# An antibody against a Youngiibacter C-GCAxxG-C-C protein

One glutamate stood out on this target, a C-GCAxxG-C-C family protein from Youngiibacter. It sat in a loop, where three light-chain residues of the starting antibody Fv converged on it. The structures and binding effects described here came from modelling, and none is an experimental result.

Target: MSESNETNLDKMMERAEVSAKGYFREGFNCSECVFQSFLDLGLTDLPREVIALSSGFGGGIGMTRNTCGALLGAAMSVAAVKGRKDPKAKEDIKERIEELYSEGGIYSIFSSLVKEFEEKYGTVSCKEITDVYPDWHSRERKKNCQSIVGYAAALGVKYALKQI

Starting antibody: VH: QVQLVQSGAEVKKPGSSVKVSCKASGGSSSLAVISWVRQAPGQGLEWMGGIIMKVSLTNYAQKFQGRVTITADESTSTAYMELSSLRSEDTAVYYCARDQDTDGILEFWGQGTLVTVSS VL: DIVMTQSPDSLAVSLGERATINCKSSQSLTDSNNGANHLAWYQQKPGQPPKLLIYWRSTRASGVPDRFSGSGSGTDFTLTISSLQAEDVAVYYCQQFFEYPLTFGQGTKVEIK

Here is the predicted structure of the unmutated complex.
């Protein structure tokens, strides 16, 4: 990968990573960090207020420590550009369902996102990621989650703009 | 319903540049992508590059890096491809095509623009 | 770059008979995470732009007759025209969309025998 290693996609991924880490220091939760950094890129026509949809997913959905909030923020980022604007657009109900489940359909993008995140961290669970730290407010947990937020933000851009 | 209309045929001298336009109309997604594909007489299809019109994010085939510039004007839904330092082997039909969501699947094609490079 | 190689380069088939076009890629087009095959087929008639025929290996584009089908996986793919019609005389191209740059096979010309 000579000159082509330096792509516009790579630059956008880096911008999102840096921005998301910055938001973490500004008191945004993990989902908000990731989704806001994506919205900053201007890739969607959705109004900026859609950031509100991300707030509840912090702490693995409201501190229940289920699915990692950073990963959920990445999924929202992908959905903002590749999600169905009108689930009723196809007249045939069977075609609506096939848009989701078919080869190369909408779910395949999200399953690849989740699998890549899971490959990196061994899990998608906030609980499993964070159980190794003294408590939720420890510096070590915050540093690790900030890193995850950056990675998830880059990953969201990758899957929003890259086919495959 | 999606329609891509390209600018007319051009005859160019070696060493000059050509700029082909592609106006899109009809339904669209938030990540409308216009790709440029050329076809030399009697030859196959060659992808040159593409642009996400909303943010003018470009990707070029390495072969054309430095000679091709793809731009977009979202307000008019028009993409442009400019190829510089033209040579006789650049004689081809140049197509624009719409990629439905950055998938790389070229669902809608323009009518093609013949560019002839001759002395 | 992923090299796409089609066979045969040309093919003559009697009306109503089966036409089979093969496409081989220099690397797998199958996504290891979701199993999806990043292959499309295009039809091009003389003087016309290419027309999308098949994508995601086997999904027919809108308005494409069901006599056209795609199959295969990994590096080996096939376009089948089950009963050749006069309007099917064209050049057919496979195309990978697994990675940029997008690349096409060299084309297969289909004619009536």
């Amino acid at each position: 990968m000579s000159e082509s290693n330096e792509t516009n996609l790579d630059k956008m991924m880096e911008r999102a990573e840096v921005s998301a880490k910055g938001y973490f220091r500004e008191g945004f939760n993990c989902s908000e960090c990731v989704f806001q950094s994506f919205l900053d890129l201007g890739l969607t026509d959705l109004p900026r207020e859609v950031i509100a949809l991300s707030s509840g997913f912090g702490g693995g959905i409201g501190m229940t420590r289920n699915t990692c909030g950073a990963l959920l923020g990445a999924a929202m980022s992908v959905a903002a550009v590749k999600g169905r604007k009108d689930p009723k657009a196809k007249e045939d109900i069977k075609e609506r369902i096939e848009e989701l489940y078919s080869e190369g359909g909408i779910y395949s993008i999200f399953s690849s996102l989740v699998k890549e995140f899971e490959e990196k961290y061994g899990t998608v669970s906030c609980k499993e990621i964070t159980d190794v730290y003294p408590d939720w407010h420890s510096r070590e947990r915050k540093k690790n989650c900030q890193s995850i937020v950056g990675y998830a933000a880059a990953l969201g851009v990758k899957y929003a703009l890259k086919q495959i | 319903q999606v329609q891509l209309v390209q600018s007319g045929a051009e005859v160019k001298k070696p060493g000059s540049s050509v700029k082909v336009s592609c106006k899109a109309s009809g339904g669209s997604s938030s990540l409308a992508v216009i790709s440029w594909v050329r076809q030399a007489p009697g030859q196959g299809l060659e992808w040159m590059g593409g642009i996400i019109m909303k943010v003018s994010l470009t990707n070029y085939a390495q072969k054309f890096q430095g000679r091709v510039t793809i731009t977009a004007d979202e307000s008019t839904s028009t993409a442009y491809m400019e190829l510089s330092s033209l040579r006789s082997e650049d004689t081809a039909v140049y197509y624009c095509a719409r990629d439905q969501d950055t998938d790389g699947i070229l669902e809608f094609w323009g009518q093609g623009t013949l560019v002839t490079v001759s002395s | 770059d992923i090299v796409m190689t089609q066979s045969p380069d040309s093919l003559a088939v009697s009306l109503g008979e089966r036409a089979t076009i093969n496409c081989k890629s220099s690397q797998s087009l199958t996504d290891s995470n979701n199993g999806a095959n990043h292959l499309a087929w295009y039809q091009q008639k003389p003087g016309q732009p290419p027309k999308l025929l098949i994508y995601w290996r086997s999904t027919r584009a809108s308005g494409v007759p069901d006599r056209f089908s795609g199959s295969g996986s990994g590096t080996d793919f096939t376009l089948t025209i089950s009963s050749l019609q006069a309007e099917d005389v064209a050049v057919y191209y496979c195309q990978q969309f697994f990675e940029y740059p997008l690349t096409f096979g060299q084309g297969t010309k289909v004619e009536i025998k």

Numbering is sequential along each chain, and binder residues are labelled heavy or light. The glutamate was target E103. The light chain also met the target helix carrying S108, S112 and K115, while the heavy chain covered a hydrophobic patch of target L43, V81 and L161. Each step mutated the reference, the best design up to that point, and was compared with it.

## The hydrophobic patch and the helix

Step 1 combined heavy L31D with light G35P and S58V. The leucine, in CDR-H1, had rested on all three patch residues, while the glycine and serine only grazed target E103. Predicted binding was much weaker, with no reliable pose. A carboxylate probably suited the greasy patch poorly, though proline could also have strained CDR-L1.

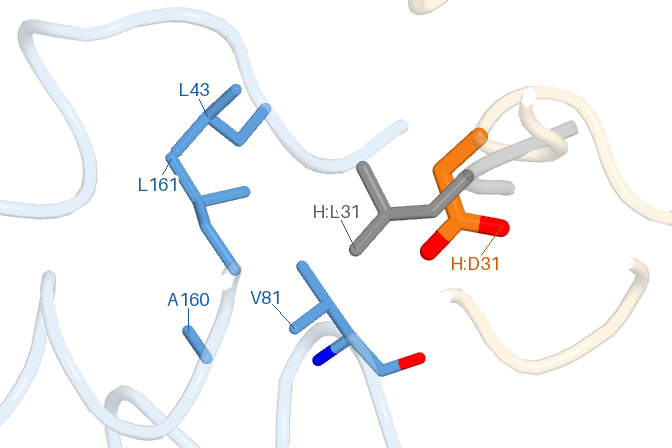
Heavy L31D, overlaid on the earlier pose near target L43, V81 and L161, with the old side chain gray, the new one orange and the target blue. In every panel, a dashed line is a polar contact in that particular model; the discussion ignores those that don't recur across predictions.

Step 2 paired heavy K54R with light N33H. The CDR-H2 lysine had lain against target L43 and T44 and formed a salt bridge with D45. The CDR-L1 asparagine had touched target S112 and K115, with a backbone hydrogen bond to the latter. The calculation favored the pair, which became the reference. Both new residues kept the old contacts, and histidine also hydrogen bonded to target E119. That longer reach along the helix may explain the gain, although arginine could have contributed.

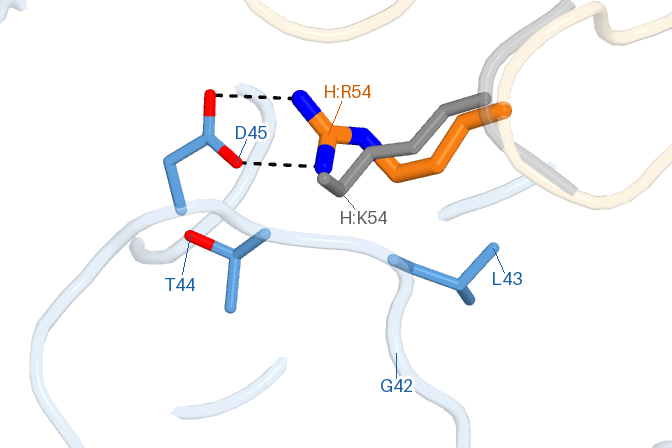
Heavy K54R beside target L43, T44 and D45.

## CDR-H3 and the E103 loop

In step 3, heavy D99L and D103E accompanied light R57T. Heavy D99 had no stable target contact, heavy D103 formed a salt bridge with target K82, and light R57 formed one with target E103. Predicted binding was weaker. The leucine stayed out of contact, and both salt bridges vanished. Their loss, along with reduced packing on target L43, probably outweighed new contacts with target N5 and Q163.

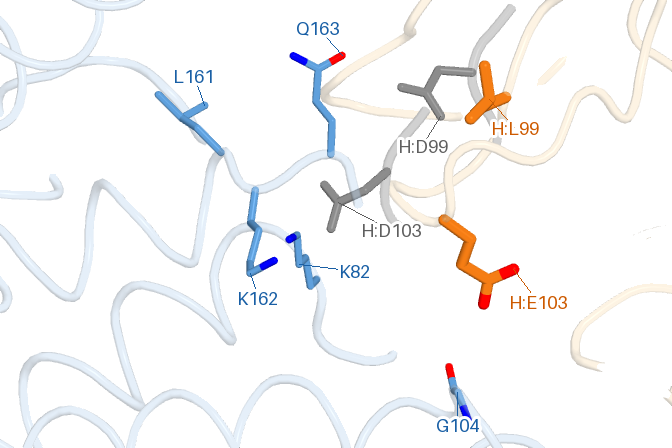
Heavy D103E and D99L with target K82, K162 and Q163.

Step 4 changed neighbors in CDR-L2, with light W56Q and R57V. The tryptophan had covered target E103 and G104, next to the arginine's salt bridge. This was computed to be highly unfavorable, and the complex could not be placed with confidence. Glycine leaves its backbone exposed for a flat ring to lie on, so losing both the ring and the positive charge plausibly undid this corner.

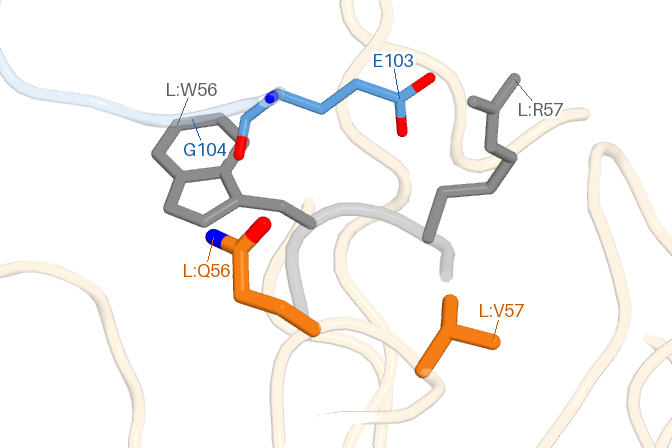
Light W56Q and R57V at target E103 and G104.

## Along the helix and its flanks

Step 5 introduced heavy T102H and light N34K. The threonine had only brushed target K82 and K162, whereas the asparagine hydrogen bonded to target S112 and the backbone of S108. The calculation strongly disfavored the pair and gave no dependable pose. A long lysine would struggle to reproduce those close bonds and might be repelled by target K115, though the histidine's role is unknown.

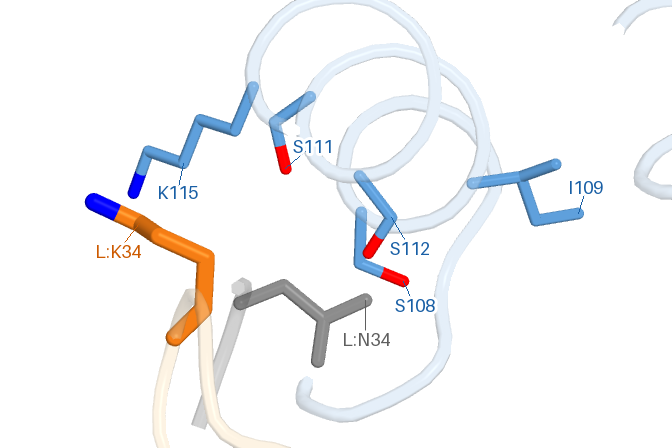
Light N34K, overlaid on the earlier pose near target S108, S112 and K115.

Step 6 made the reversion light H33N alongside light Y100D. Histidine had reached target E119, and the CDR-L3 tyrosine had leaned on target I164, sharing a backbone hydrogen bond with it. Predicted binding came out weaker. Asparagine retained target S112 and K115 but lost E119, and aspartate made no lasting contact. This fits a useful role for the histidine without separating the two mutations.

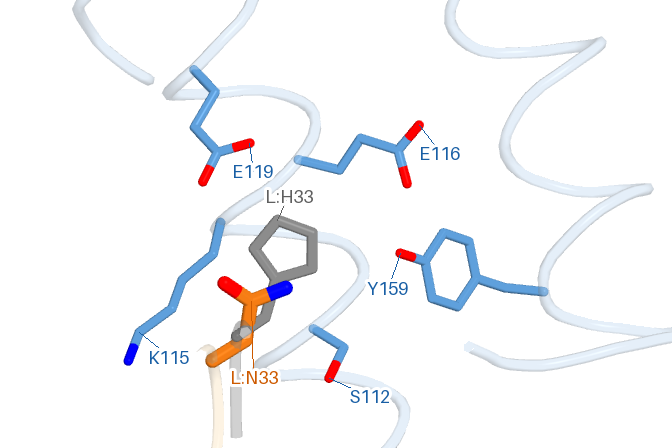
Light H33N with target S112, K115 and E119.

Step 7 enlarged three small residues through heavy S30K, heavy G104M and light A36V. The serine had skimmed target L43, V81 and K85, the glycine had no steady contact, and the alanine lay at the edge of target E103 and G104. The set was computed to be unfavorable. Yet lysine gained a salt bridge with target D45, methionine met Q163 and I164, and valine pressed against E103 and G104. Meanwhile, heavy R54, heavy D101 and light R57 each lost a contact, suggesting that the added bulk displaced existing interactions.

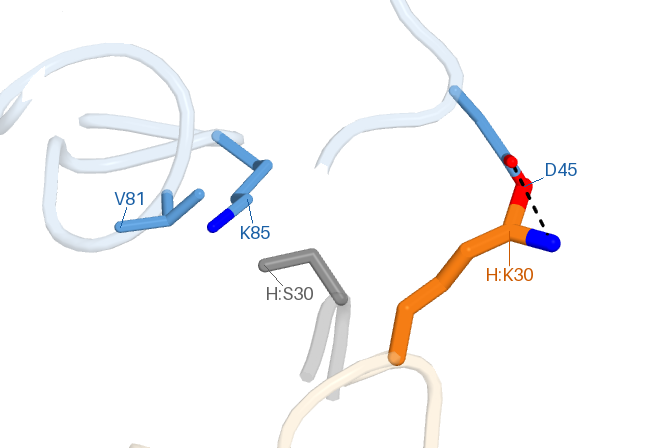
Heavy S30K among target D45, V81 and K85.

## Aromatic and charged residues across the interface

Step 8 joined heavy L31F to light R57T, replacing the leucine on target V81 and L161 and the arginine paired with target E103. Predicted binding fell sharply, leaving no trustworthy pose. Light R57T had still allowed a pose in step 3, so the rigid phenyl ring may have crowded the patch, although the accompanying mutations differed.

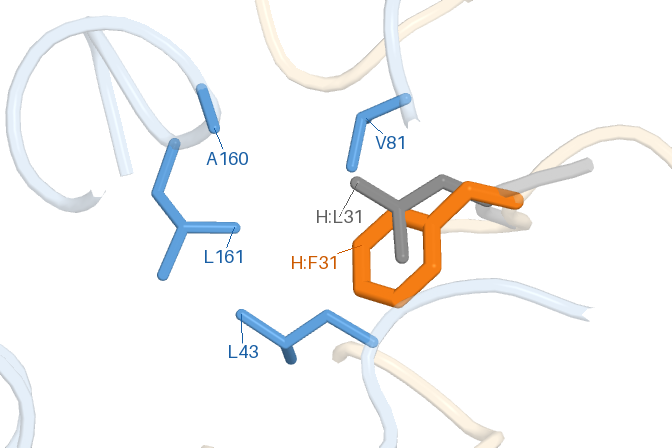
Heavy L31F with target L43, V81 and L161.

Step 9 brought light H33Y, W56H and R57K. The original residues had engaged the target helix from S112 to E119 and the loop at E103 and G104. Heavily disfavored by the calculation, the variant had no confident placement. It preserved two rings and a positive charge, so exact size and hydrogen-bond geometry probably mattered somewhere in this trio.

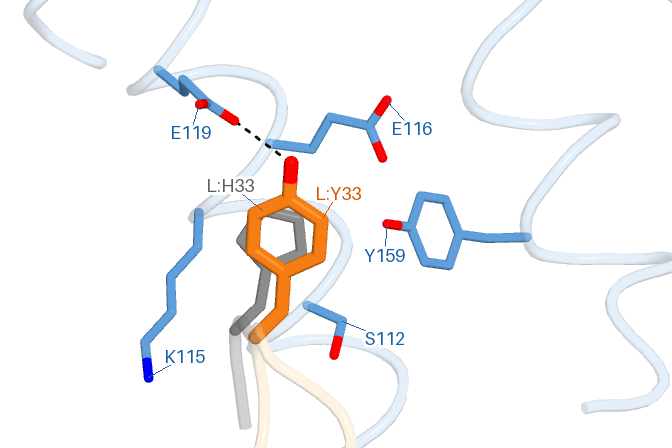
Light H33Y facing target S112, K115 and E119.

Step 10 tried heavy L31R with light N34S and S58V. Leucine had contacted target V81 and L161, asparagine had bonded to S108 and S112, and serine had grazed E103. Predicted binding was far weaker. Arginine hydrogen bonded to the backbone of target V81 but brought its charge close to K85. The new serine touched target S108 with neither hydrogen bond, and valine remained peripheral. Repulsion and the missing bonds were both plausible causes.

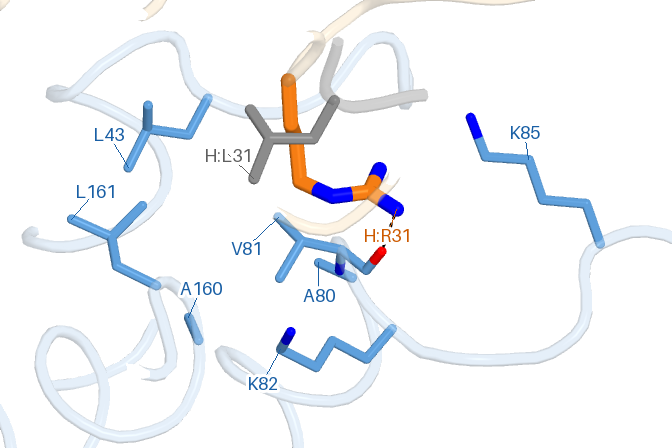
Heavy L31R near target V81, K85 and L161.

## CDR-L1 and its neighbors

Step 11 comprised heavy T102N, light N37G and light W56F. Threonine had been on the fringe of target K82 and K162. Asparagine had bonded to target E103 through both backbone and side chain, and tryptophan had covered E103 and G104. The calculation disfavored the combination. Phenylalanine still covered both residues, and the new asparagine bonded to the backbone of target L161. However, glycine kept only the backbone bond to E103, and heavy D101 lost its bond to target K82. Those losses, or the smaller ring, may have tipped the balance.

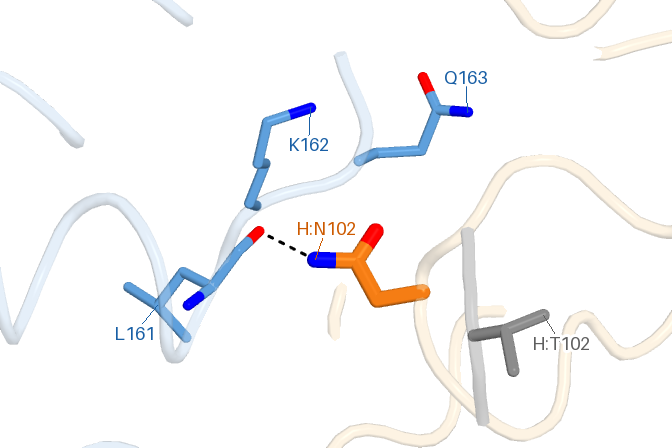
Heavy T102N near target L161, K162 and Q163, with the old binder overlaid on the new pose.

Step 12 made heavy L31I, light H33L and light N34T. Leucine had sat on target V81 and L161, while histidine and asparagine supplied hydrogen bonds along the helix. The result was computed to be very unfavorable, with an unresolved pose. Leucine at light 33 cannot bond to target E119 through its side chain, and threonine lacks asparagine's reach, so these changes could explain the result whatever the isoleucine did.

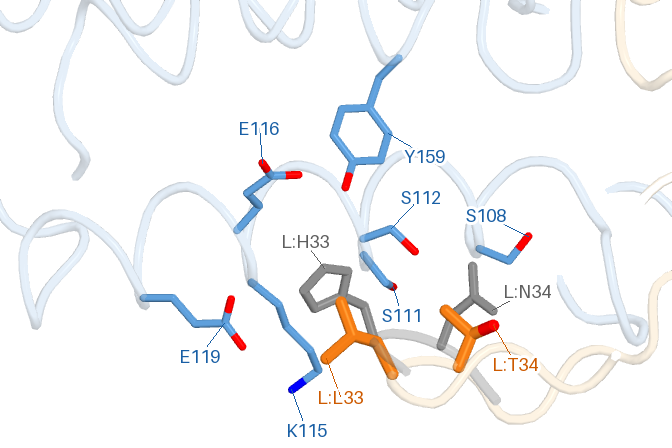
Light H33L and N34T along target S108, S112, K115 and E119.

Step 13 surrounded target E103 with light G35E, N37Q and R57T. Glycine had grazed it, asparagine had hydrogen bonded to it, and arginine had balanced its charge. Predicted binding weakened greatly, and no reliable pose emerged. Adding an acid while removing a base probably made the surroundings hostile to a glutamate.

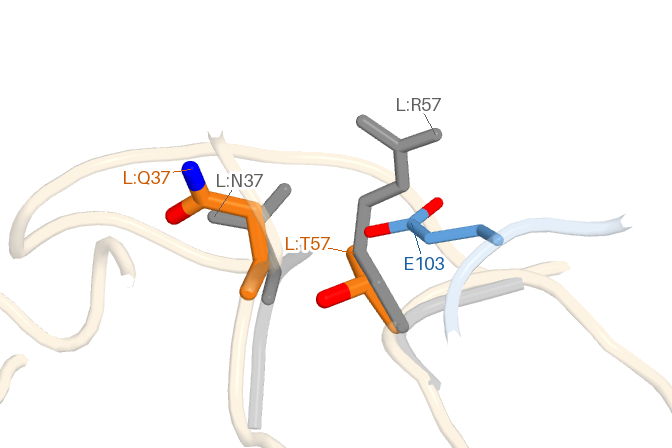
Light N37Q and R57T, overlaid on the earlier pose at target E103.

## The chain ends and the CDR-H1 region

Step 14 grouped heavy T58I, heavy D101N and light Y100N. Threonine had just reached target N8, aspartate had made a backbone hydrogen bond to K82, and tyrosine had engaged I164. Predicted binding was stronger, and this became the reference. Isoleucine remained marginal, heavy N101 kept the backbone bond, and light N100 had only faint contact with target I164. These contacts do not explain the gain, but they suggest the tyrosine was dispensable.

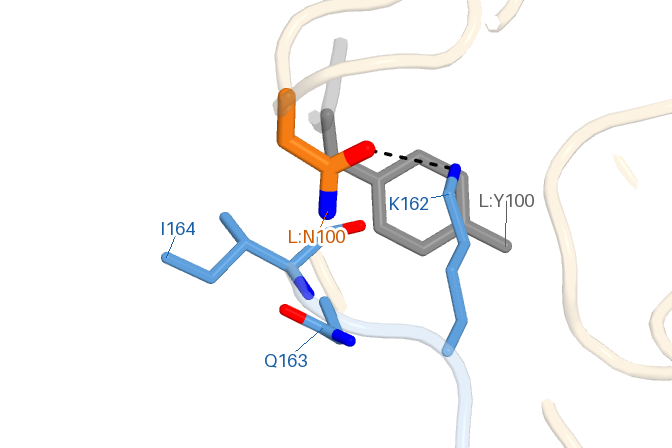
Light Y100N beside target K162, Q163 and I164.

Step 15 applied heavy S28T, L31V and D103N. Serine had no persistent contact, leucine lay on target L43 and V81, and aspartate by then only brushed K162. The trio was computed to be favorable and was carried forward. Valine touched target L43, V81 and L161 together, while threonine and asparagine stayed at the margins. Heavy S56 gained a backbone hydrogen bond with target T7, and heavy I58 met E6. A smaller hydrophobic residue may have let the heavy chain settle closer, though valine was not tested alone.

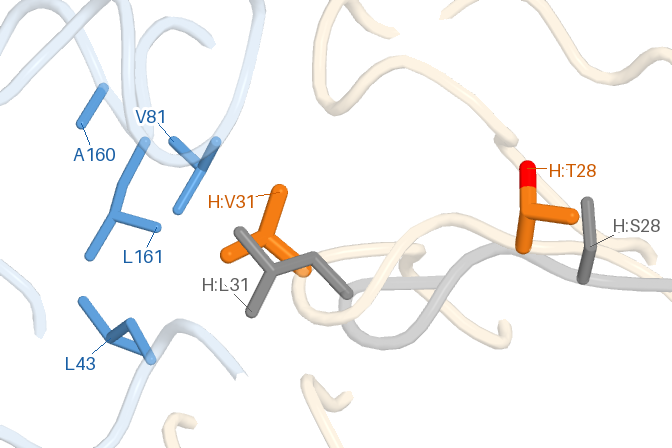
Heavy L31V and S28T with target L43, V81 and L161.

Step 16 combined heavy S30L with light N34L and W56N. Serine had bonded to the backbone of target L43, asparagine to S108 and S112, and tryptophan had covered E103 and G104. The calculation strongly disfavored this variant and found no convincing pose. Neither leucine could supply side-chain hydrogen bonds, and the broad ring was gone, so three separate contacts were probably compromised.

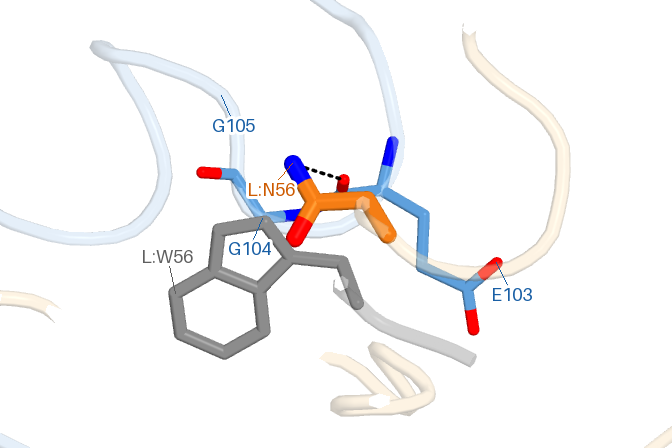
Light W56N by target E103, G104 and G105.

## What the target wants

The best design came from step 15, with a confidently modelled interface and much stronger predicted binding than the start. It carried heavy S28T, L31V, K54R, T58I, D101N and D103N, plus light N33H and Y100N.

Final design: VH: QVQLVQSGAEVKKPGSSVKVSCKASGGTSSVAVISWVRQAPGQGLEWMGGIIMRVSLINYAQKFQGRVTITADESTSTAYMELSSLRSEDTAVYYCARDQNTNGILEFWGQGTLVTVSS VL: DIVMTQSPDSLAVSLGERATINCKSSQSLTDSHNGANHLAWYQQKPGQPPKLLIYWRSTRASGVPDRFSGSGSGTDFTLTISSLQAEDVAVYYCQQFFENPLTFGQGTKVEIK

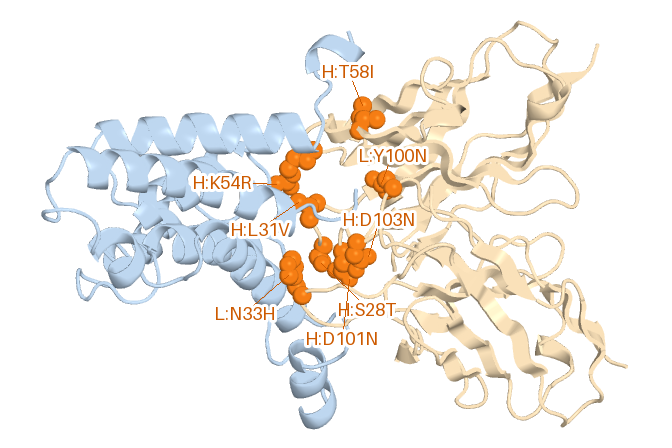
The final complex, with the target pale blue, the binder pale orange and side chains that differ from the start as orange spheres.

The predictions favor a compact hydrophobic residue at heavy 31 against target L43, V81 and L161, with heavy S30 bonding to the L43 backbone. Nearby, they favor a positive heavy 54 for target D45, hydrophobic heavy 55 and 57 against M12, and CDR-H2 backbone bonds to T7.

On the helix, they favor polar side chains of the right reach: light H33 for target E119, and light N34 for S108 and S112. Around target E103, they favor the amide of light N37, the broad ring of light W56 and the charge of light R57.

Every variant that replaced light N34, N37, W56 or R57 had weaker predicted binding, although always alongside other mutations. The calculations also argue against charge or a large ring at heavy 31, another acid near target E103, and added bulk that gains peripheral contacts at the expense of established ones.